Minibinder design against the PTS IIA-like nitrogen-regulatory protein PtsN from Sebaldella

The target is the PTS IIA-like nitrogen-regulatory protein PtsN from Sebaldella; the sequence shown may be one domain of it. The binder is a minibinder of 66 residues.

Target sequence: MREIDKDLIFINMNFENKSELFGFIADELKKRNYVTDTYEEAVNKREEKFPTGFQLKNINIAMPHADPVNSRADKLVVLTLEKPVEFQNAEDKGMIGVNIVFGLVFHNRDKHIDYLMRLSNLIQDSGKLEKIKKSVTKDEIYDLLDETFK

Starting design: DEKEELIEEFVEEFGERHGLDSRIARLFFRDVLGIDLDDIDEENADEEFEEIEEEFEERLEEYLNQ

A model of the two together, with the target as the first chain:
């Protein structure tokens, strides 16, 4: 099963805030029929209620997602950000500047556990996160993720 | 408070046992199992945590055996 799609990797993006970022993600997923029309509103509401910002050693990330009812596929969206975008920290809801966004699109509940375990291994590897942030081509990010998620 | 400490200890130990970042583990409980740890009954916390981990292990085993 292919969870990584090079067409869902976006490098050095700029957004004013997380709502603009969610709009971009939702539009890209919707035009590929990976989500329903409800996805953008759902991901915005879920992030507000259950923030996904993670303050890590050198790189801060976020993992926004919506309930599977809003999805038609299992996909990963990767955004590297030229300037940090403000998200709430999952631990204390304080504001942090996020450098990489992993948009999670969950449809098949039976595959969530393995997927989350692999993602957890990725975020614990600061070297891989730094390589992703510094990547200049989609191929660099795709190859790293394909190796991590195989 | 004592409930928050119990939850934090469980999540950290669960993450170490299963190779998960503790914050990812919280996503798993909420998004995969439909469990909000803040809603556990402090009086029965040990039993509730054991049930949660048993369900995790069952789902992991089912996935690996397909």
């Amino acid at each position: 099963m292919r969870e990584i799609d090079k067409d869902l990797i976006f490098i050095n993006m700029n957004f004013e805030n997380k709502s603009e970022l969610f709009g971009f993600i939702a539009d890209e997923l919707k035009k590929r029929n990976y989500v329903t029309d409800t996805y953008e509103e759902a991901v915005n509401k879920r992030e507000e209620k259950f923030p996904t910002g993670f303050q890590l050693k050198n790189i801060n990330i976020a993992m926004p997602h919506a309930d599977p009812v809003n999805s038609r596929a299992d996909k990963l969206v990767v955004l590297t950000l030229e300037k940090p975008v403000e998200f709430q920290n999952a631990e204390d809801k304080g504001m942090i500047g996020v450098n990489i966004v992993f948009g999670l699109v969950f449809h098949n509940r039976d595959k969530h556990i393995d997927y989350l375990m692999r993602l957890s291994n990725l975020i614990q590897d600061s070297g891989k996160l730094e390589k992703i942030k510094k990547s200049v081509t989609k191929d660099e990010i795709y190859d790293l993720l394909d190796e991590t998620f195989k | 408070d004592e409930k928050e400490e119990l939850i934090e200890e469980f999540v950290e130990e669960f993450g170490e046992r299963h190779g998960l970042d503790s914050r990812i583990a919280r996503l798993f409980f909420r998004d995969v199992l439909g469990i909000d740890l803040d809603d556990i009954d402090e009086e029965n916390a040990d039993e509730e945590f054991e049930e949660i981990e048993e369900e995790f292990e069952e789902r992991l085993e089912e996935y690996l055996n397909q």

Every structure and every binding effect described here is computed; plausible as they may be, none has been measured.

1. When p.Leu20Ile is introduced into the incumbent, at this point the starting design, binding to the target is predicted to hold steady. The incumbent is unchanged. Residue 20 of the binder lies in the loop between its first and second helices. Neither version has a reliably modelled position on the target, so no contact can be compared. Leucine and isoleucine are hydrophobic side chains of the same size, which is probably why the exchange makes little difference.

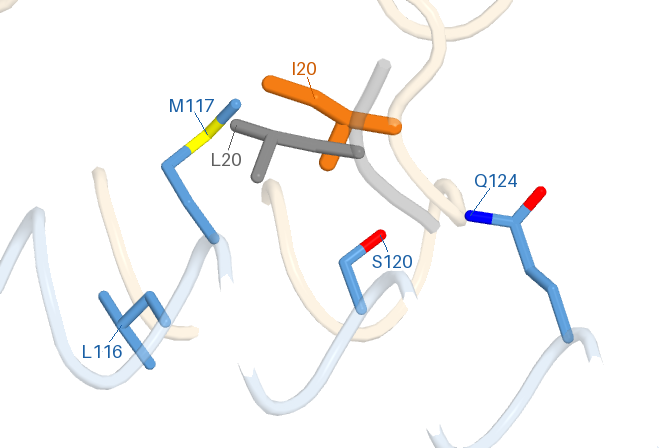
p.Leu20Ile, with the old side chain in gray, the new one in orange and the target's Leu116, Met117, Ser120 and Gln124 in blue. Dashes in these pictures mark polar contacts in a single prediction; only those that persist from model to model count as bonds in the text.

2. The p.Ile24Thr + p.Arg30Phe + p.Phe56Val variant, set against the incumbent, is predicted to be a weaker binder of the target. None of the three is kept. Binder residues 24 and 30 are on helix 2, and residue 56 is on helix 3. Again neither version docks dependably in the model, so the contacts cannot say which mutation matters. One possibility is that threonine, more polar than isoleucine, suits position 24 less well.

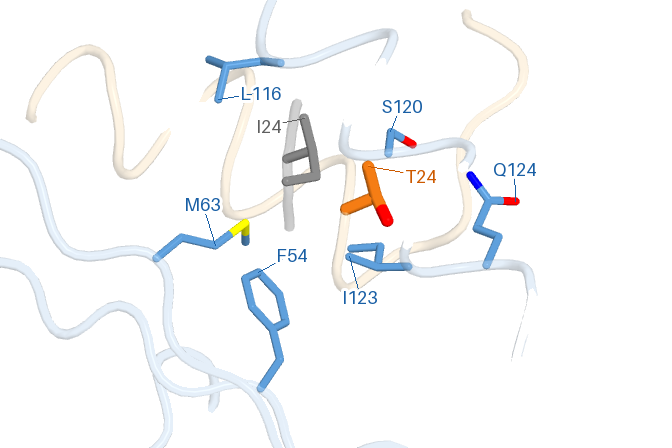
p.Ile24Thr, drawn with the target's Phe54, Met63, Leu116, Ser120, Ile123 and Gln124.

3. Binding to the target under p.Leu20His + p.Ile24Met + p.Phe28His is predicted to be preserved. The incumbent stays as it was. Position 20 is in the loop before helix 2, while 24 and 28 are on that helix. Two hydrophobic residues become histidine, and one becomes methionine, which is still hydrophobic. With no trustworthy placement before or after, the contacts do not explain the result. It is weak evidence that histidine is tolerated, since a real cost could go unseen in a design whose position is unsettled.

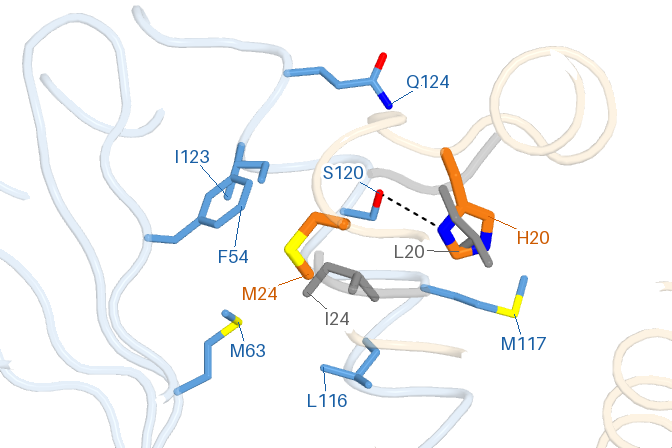
p.Ile24Met and p.Leu20His, drawn with the target's Phe54, Met63, Leu116, Met117, Ser120, Ile123 and Gln124.

4. Once p.Arg23Asn is introduced, the interaction between this binder and the target is predicted to strengthen. The mutation is carried forward, and the design containing it becomes the incumbent. Residue 23 is near the start of helix 2. The arginine had no dependable modelled contact; the asparagine rests against the target's Phe54. Asparagine is shorter and uncharged, which may let this end of the helix sit closer to the aromatic ring. As the only change made, it accounts for the predicted gain by itself.

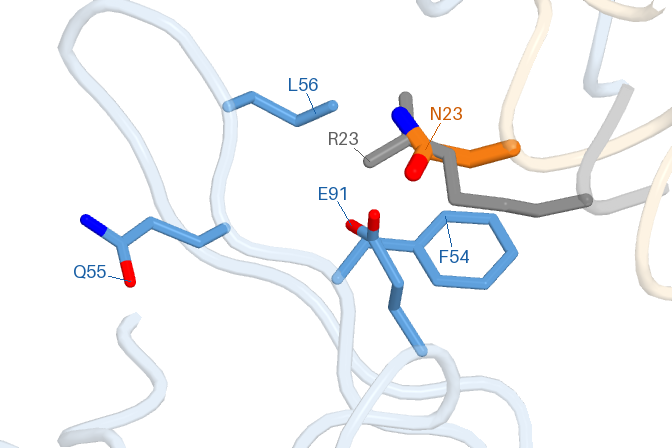
p.Arg23Asn, drawn with the target's Phe54, Gln55, Leu56 and Glu91.

5. p.Leu20Tyr + p.Leu27Gln + p.Asp31Glu: a much worse binder, by prediction. All three are dropped. In the incumbent, Leu20 touches the target's Met117, Leu27 on helix 2 lies against Phe54 and Leu116, and Asp31, further along that helix, forms a salt bridge with Arg46 and contacts His112. The variant has no position the model can support, so these contacts can no longer be relied on. Glutamine puts a polar group where leucine met hydrophobic residues, a likely part of the problem, although the three changes cannot be separated.

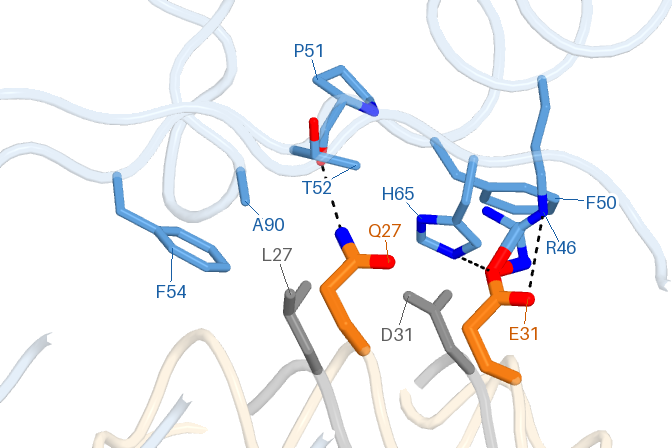
p.Asp31Glu and p.Leu27Gln, drawn with the target's Arg46, Phe50, Pro51, Thr52, Phe54, His65 and Ala90.

6. Binding with p.Asn23Gln + p.Asp31Asn + p.Arg59Asn is expected to worsen. The incumbent is retained. Before the change, Asn23 sits against the target's Phe54, Asp31 pairs with Arg46 and touches His112, and Arg59 on helix 3 lies against Ile113. Afterwards no placement is dependable. Asparagine at 31 has no negative charge to offer Arg46, which plausibly contributes to the predicted loss, but the other two mutations may share in it.

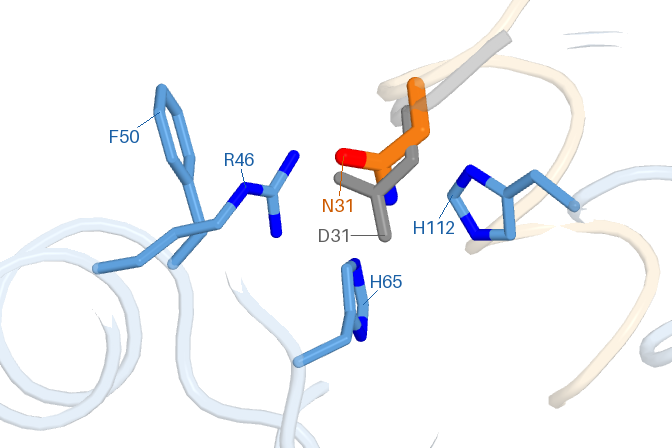
p.Asp31Asn, with the variant laid onto the earlier design's pose and the target's Arg46, Phe50, His65 and His112 drawn.

7. When p.Asn23Ile + p.Arg26Pro + p.Leu27Lys + p.Leu60Gly is introduced into the incumbent, binding to the target is predicted to decline sharply. None of these changes is kept. Asn23 and Leu27 both contact the target's Phe54, Leu27 also reaches Leu116, Arg26 makes only marginal contact with Glu91, and Leu60 on helix 3 lies against Met117. The variant loses any well-supported position. Replacing two hydrophobic contact residues with a charged lysine and a glycine that has no side chain probably costs a good deal, though the individual shares are unknown.

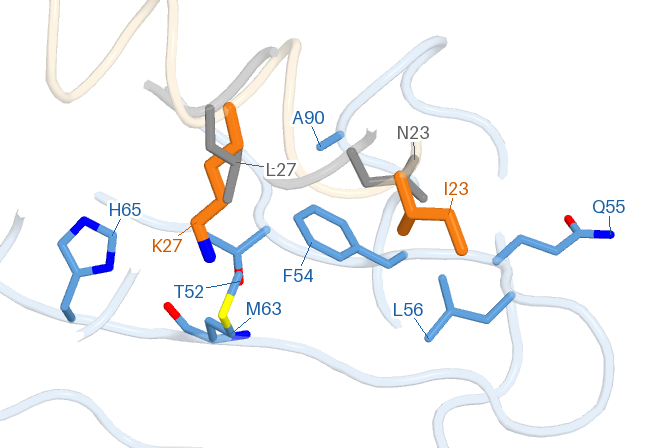
p.Leu27Lys and p.Asn23Ile, with the variant laid onto the earlier design's pose and the target's Thr52, Phe54, Gln55, Leu56, Met63, His65 and Ala90 drawn.

8. The p.Leu20Ile + p.Arg59Glu + p.Leu60Ile variant, set against the incumbent, is predicted to be a stronger binder of the target. All three mutations are carried forward. Isoleucine at 20 and at 60 keeps the contact with the target's Met117 that leucine made. Residue 59 changes partner: arginine lay against Ile113, whereas glutamate forms a salt bridge with Arg109. Elsewhere, the backbone of Val32 gains a hydrogen bond to Arg109, and Gln66 gains one to Asp110. Arg30 loses its side-chain hydrogen bonds to the backbone of Phe50 and Pro51, and is no longer close to the like-charged Arg46. The new opposite-charge pair at 59 may help, but the three changes were made together.

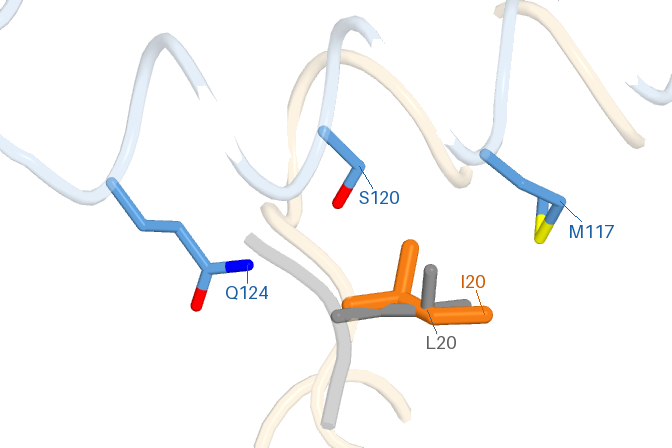
p.Leu20Ile, drawn with the target's Met117, Ser120 and Gln124.

9. Binding to the target under p.Asp1Ser + p.Glu8Ser + p.Glu55Arg + p.Glu57Ile is predicted to be improved. All four join the incumbent. Only position 8, on helix 1, offers a clue: its glutamate was close to the target's Glu91, and the serine makes no lasting contact. Removing that repulsion between negative charges is a reasonable explanation. Residue 1, at the N-terminus, and residues 55 and 57, on helix 3, have no lasting contact with the target before or after, so the interface does not reveal what they contribute.

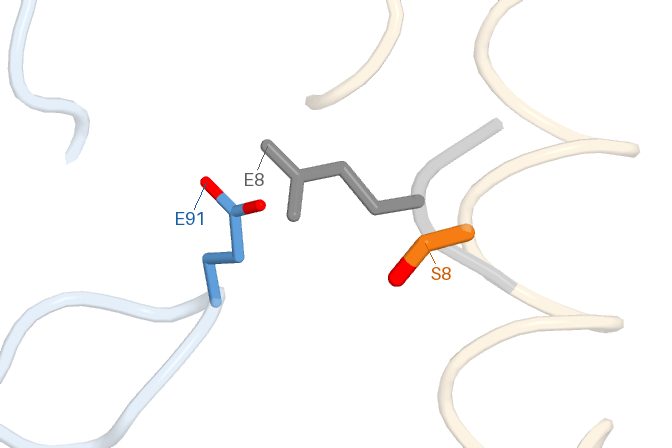
p.Glu8Ser, drawn with the target's Glu91.

10. Once p.Asp21Phe + p.Tyr63Phe + p.Gln66His is introduced, the interaction between this binder and the target is predicted to weaken greatly. The incumbent stands. In it, Asp21, in the loop before helix 2, makes a hydrogen bond from its backbone to the target's Ser120 and also touches Ser120, Ile123 and Gln124. Tyr63 on helix 3 lies against Ile113 and Asp114 and hydrogen-bonds to Asp114, while Gln66 at the C-terminus hydrogen-bonds to Asp110. The variant has no dependable placement. Phenylalanine lacks tyrosine's hydroxyl and cannot replace the bond to Asp114, one likely cost among three that cannot be told apart.

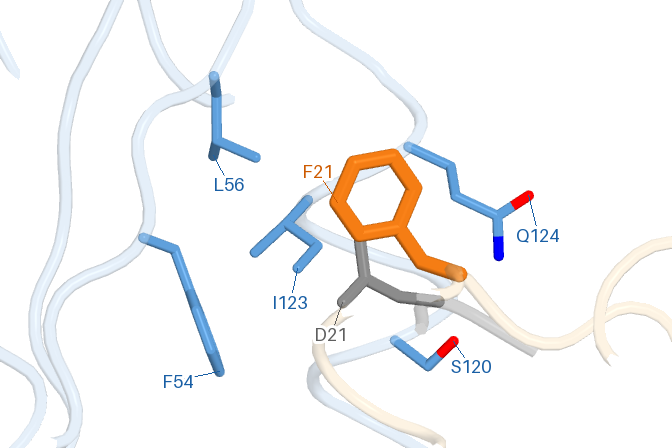
p.Asp21Phe, drawn with the target's Phe54, Leu56, Ser120, Ile123 and Gln124.

11. p.Phe28Trp + p.Arg30Trp + p.Gln66Leu: a far worse binder, according to the prediction. The incumbent is kept. Trp28 retains the contacts of Phe28 with the target's Ile113 and Leu116 and adds Met117; Trp30, like Arg30, lies against Phe50. Leu66 loses the hydrogen bond to Asp110. Further away, the Gly19 backbone loses its hydrogen bond to Gln124, Leu27 leaves Leu116, and Ile60 leaves Met117, while Arg26 gains Ala90 and Asp36 gains Phe50. The bulkier tryptophans may push neighboring contacts out of place, but the contacts do not clearly account for so large a predicted drop.

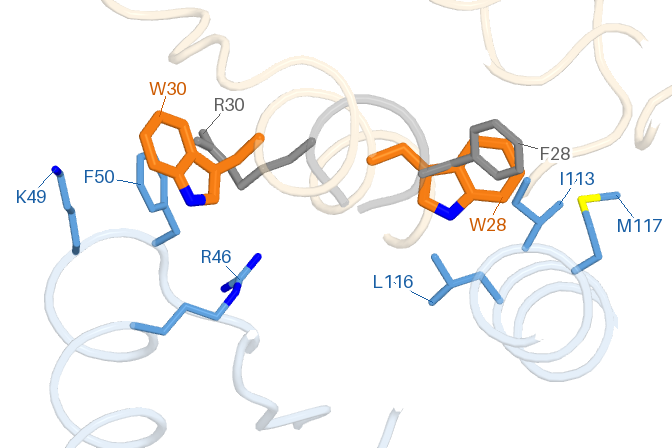
p.Phe28Trp and p.Arg30Trp, drawn with the target's Arg46, Lys49, Phe50, Ile113, Leu116 and Met117.

12. Binding with p.Leu27Met + p.Arg30Ala + p.Glu59Phe is expected to hold. With no predicted gain, the incumbent does not change. Met27 keeps the target's Phe54 and Met63 but exchanges Leu116 for His65. Ala30 still touches Phe50. Phe59 gives up the salt bridge with Arg109 and lies against Ile113 instead. Elsewhere, Ile24 trades Phe54 for Leu119, Asp36 reaches Phe50, and Asp38 pairs with Lys93, while the Gly19 backbone bond to Gln124 and the Val32 contact with Ile113 are lost. Gains and losses appear to offset each other, helped perhaps by methionine being hydrophobic like leucine.

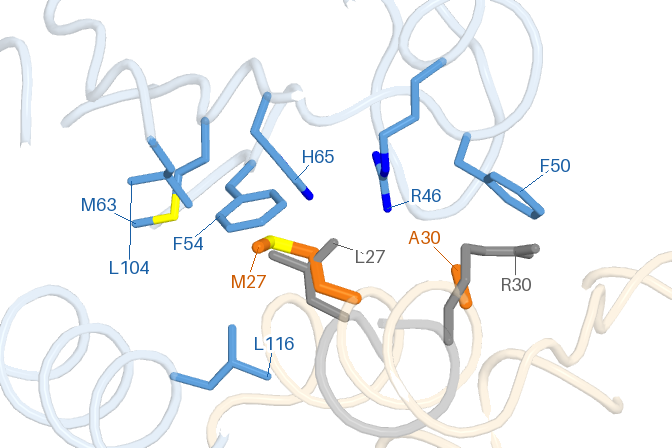
p.Leu27Met and p.Arg30Ala, drawn with the target's Arg46, Phe50, Phe54, Met63, His65, Leu104 and Leu116.

13. When p.Ile20Asn + p.Asp21Ala + p.Asn23Asp is introduced into the incumbent, binding to the target is predicted to fall steeply. None is adopted. Asn20 moves from the target's Met117 to Gln124. Ala21 loses both the backbone hydrogen bond to Ser120 and the contacts with Ser120, Ile123 and Gln124. Asp23 still rests against Phe54. Nearby, the Gly19 backbone bond to Gln124, the contact of Ile24 with Ile123 and that of Leu27 with Met63 also disappear. A polar asparagine is a poor match for Met117, which may help unseat the loop, though the alanine could matter as much.

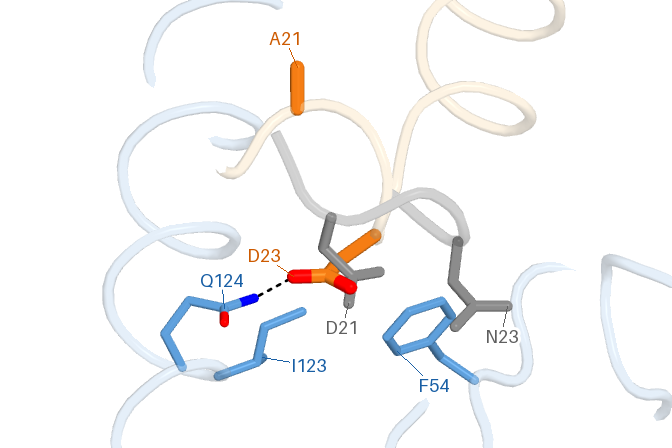
p.Asp21Ala and p.Asn23Asp, with the old binder laid onto the new pose and the target's Phe54, Ile123 and Gln124 drawn.

14. The p.Ile20Met + p.Ile24Ala + p.Ile60Leu variant, set against the incumbent, is predicted to be a much weaker binder of the target. The incumbent remains. Ile20 and Ile60 both touch the target's Met117, and Ile24 reaches Phe54, Met63, Leu116, Ser120 and Ile123. The variant has no well-supported position. Alanine is much smaller than isoleucine and probably cannot fill the space among those five residues. The other two mutations keep a hydrophobic side chain, but their effects are not isolated.

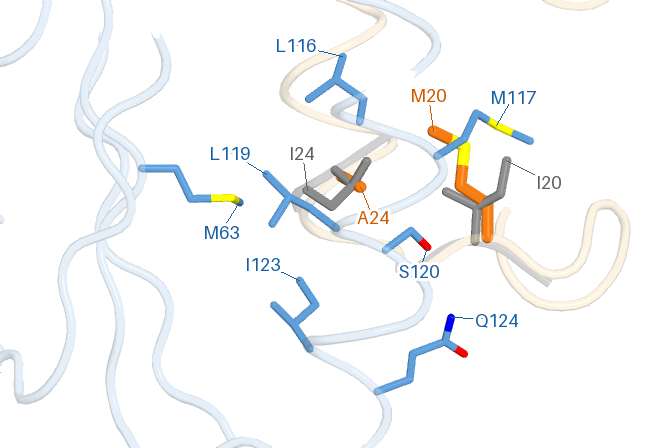
p.Ile24Ala and p.Ile20Met, drawn with the target's Met63, Leu116, Met117, Leu119, Ser120, Ile123 and Gln124.

15. Binding to the target under p.Gly15Ser + p.Val32Leu + p.Ile35Val is predicted to be improved. All three are carried forward. Residue 32, on helix 2, keeps its backbone hydrogen bond to the target's Arg109, and its side chain, which as valine met only Ile113, now touches Arg109, His112 and Ile113. The larger leucine probably covers more of this surface. Residue 15 on helix 1 and residue 35 in the loop after helix 2 have no lasting contact with the target in either version, so their part is unexplained. Leu27 loses its contacts with Met63 and Leu116, evidently without cancelling the predicted gain.

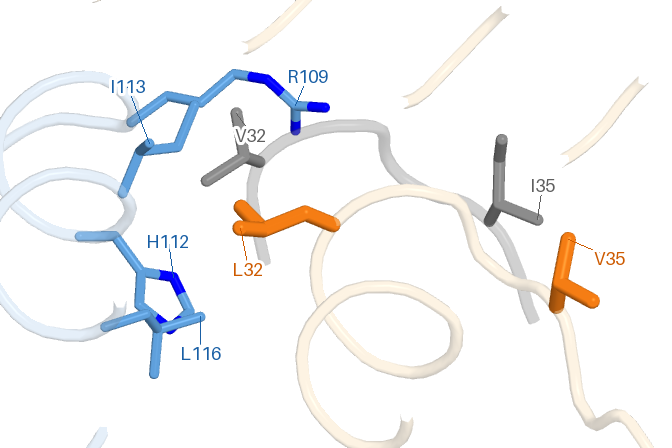
p.Val32Leu and p.Ile35Val, drawn with the target's Arg109, His112, Ile113 and Leu116.

16. Once p.Ile60Glu is introduced, the interaction between this binder and the target is predicted to weaken. The mutation is not kept. Ile60 on helix 3 lies against the target's Met117; the glutamate makes no lasting contact. Leu27 gains Met63, Phe28 gains Met117 and Asp31 gains His65, but Arg26 loses its salt bridge with Glu91, and Arg30 loses its hydrogen bond to the backbone of Phe50 and its closeness to Arg46. A charged side chain is a poor partner for hydrophobic Met117, the likeliest reason for the predicted loss. Here the mutation stands alone, so the effect belongs to it.

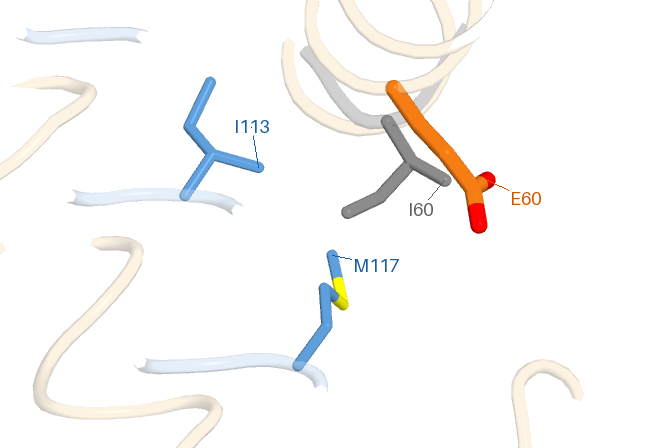
p.Ile60Glu, drawn with the target's Ile113 and Met117.

The overall best is therefore the design from the fifteenth trial. It is predicted to bind far better than the starting design, and its modelled interface is well supported.

Final design: SEKEELISEFVEEFSERHGIDSNIARLFFRDLLGVDLDDIDEENADEEFEEIEERFIEEIEEYLNQ

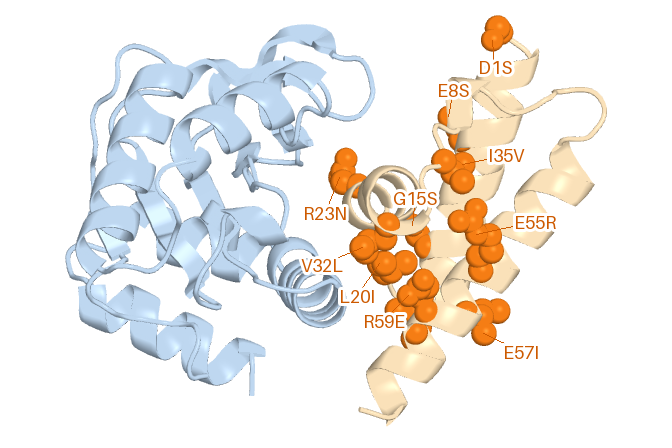
The whole final complex, with the target in pale blue, the binder in pale orange and the side chains that differ from the start as orange spheres.

What this target wants from a binder, as far as the predictions show, is a hydrophobic strip bordered by well-placed polar and charged groups. Helix 2 carries most of it. Position 24 favors a large hydrophobic side chain among the target's Phe54, Met63, Leu116, Ser120 and Ile123; the variants with threonine or alanine there fare worse. Position 27 favors leucine, with methionine apparently acceptable, whereas the variants with glutamine or lysine do badly. Phenylalanine at 28 meets Ile113 and Leu116, and leucine at 32 covers Arg109, His112 and Ile113. Positions 20 and 60 both suit isoleucine against Met117. For 60, the harm predicted for glutamate is isolated; for 20, the case against polar residues comes only from combinations.

Around this strip, the predictions favor a small, neutral asparagine at 23 beside Phe54, aspartate at 31 to pair with Arg46, and tyrosine at 63 to reach Asp114. Aspartate at 21 anchors the loop near Ser120, and both variants that replace it fare far worse, always alongside other changes. Glutamate at 59 can pair with Arg109, but phenylalanine there was tolerated in combination, so that salt bridge may not be essential. Arginine at 30 likewise seems replaceable by alanine.

The predictions advise against polar or charged side chains facing Met117, Phe54 or Leu116, against shrinking residue 24, and against negative charge near Glu91. Several of these lessons rest on mutations made together, so they are best treated as leads for single-mutation tests.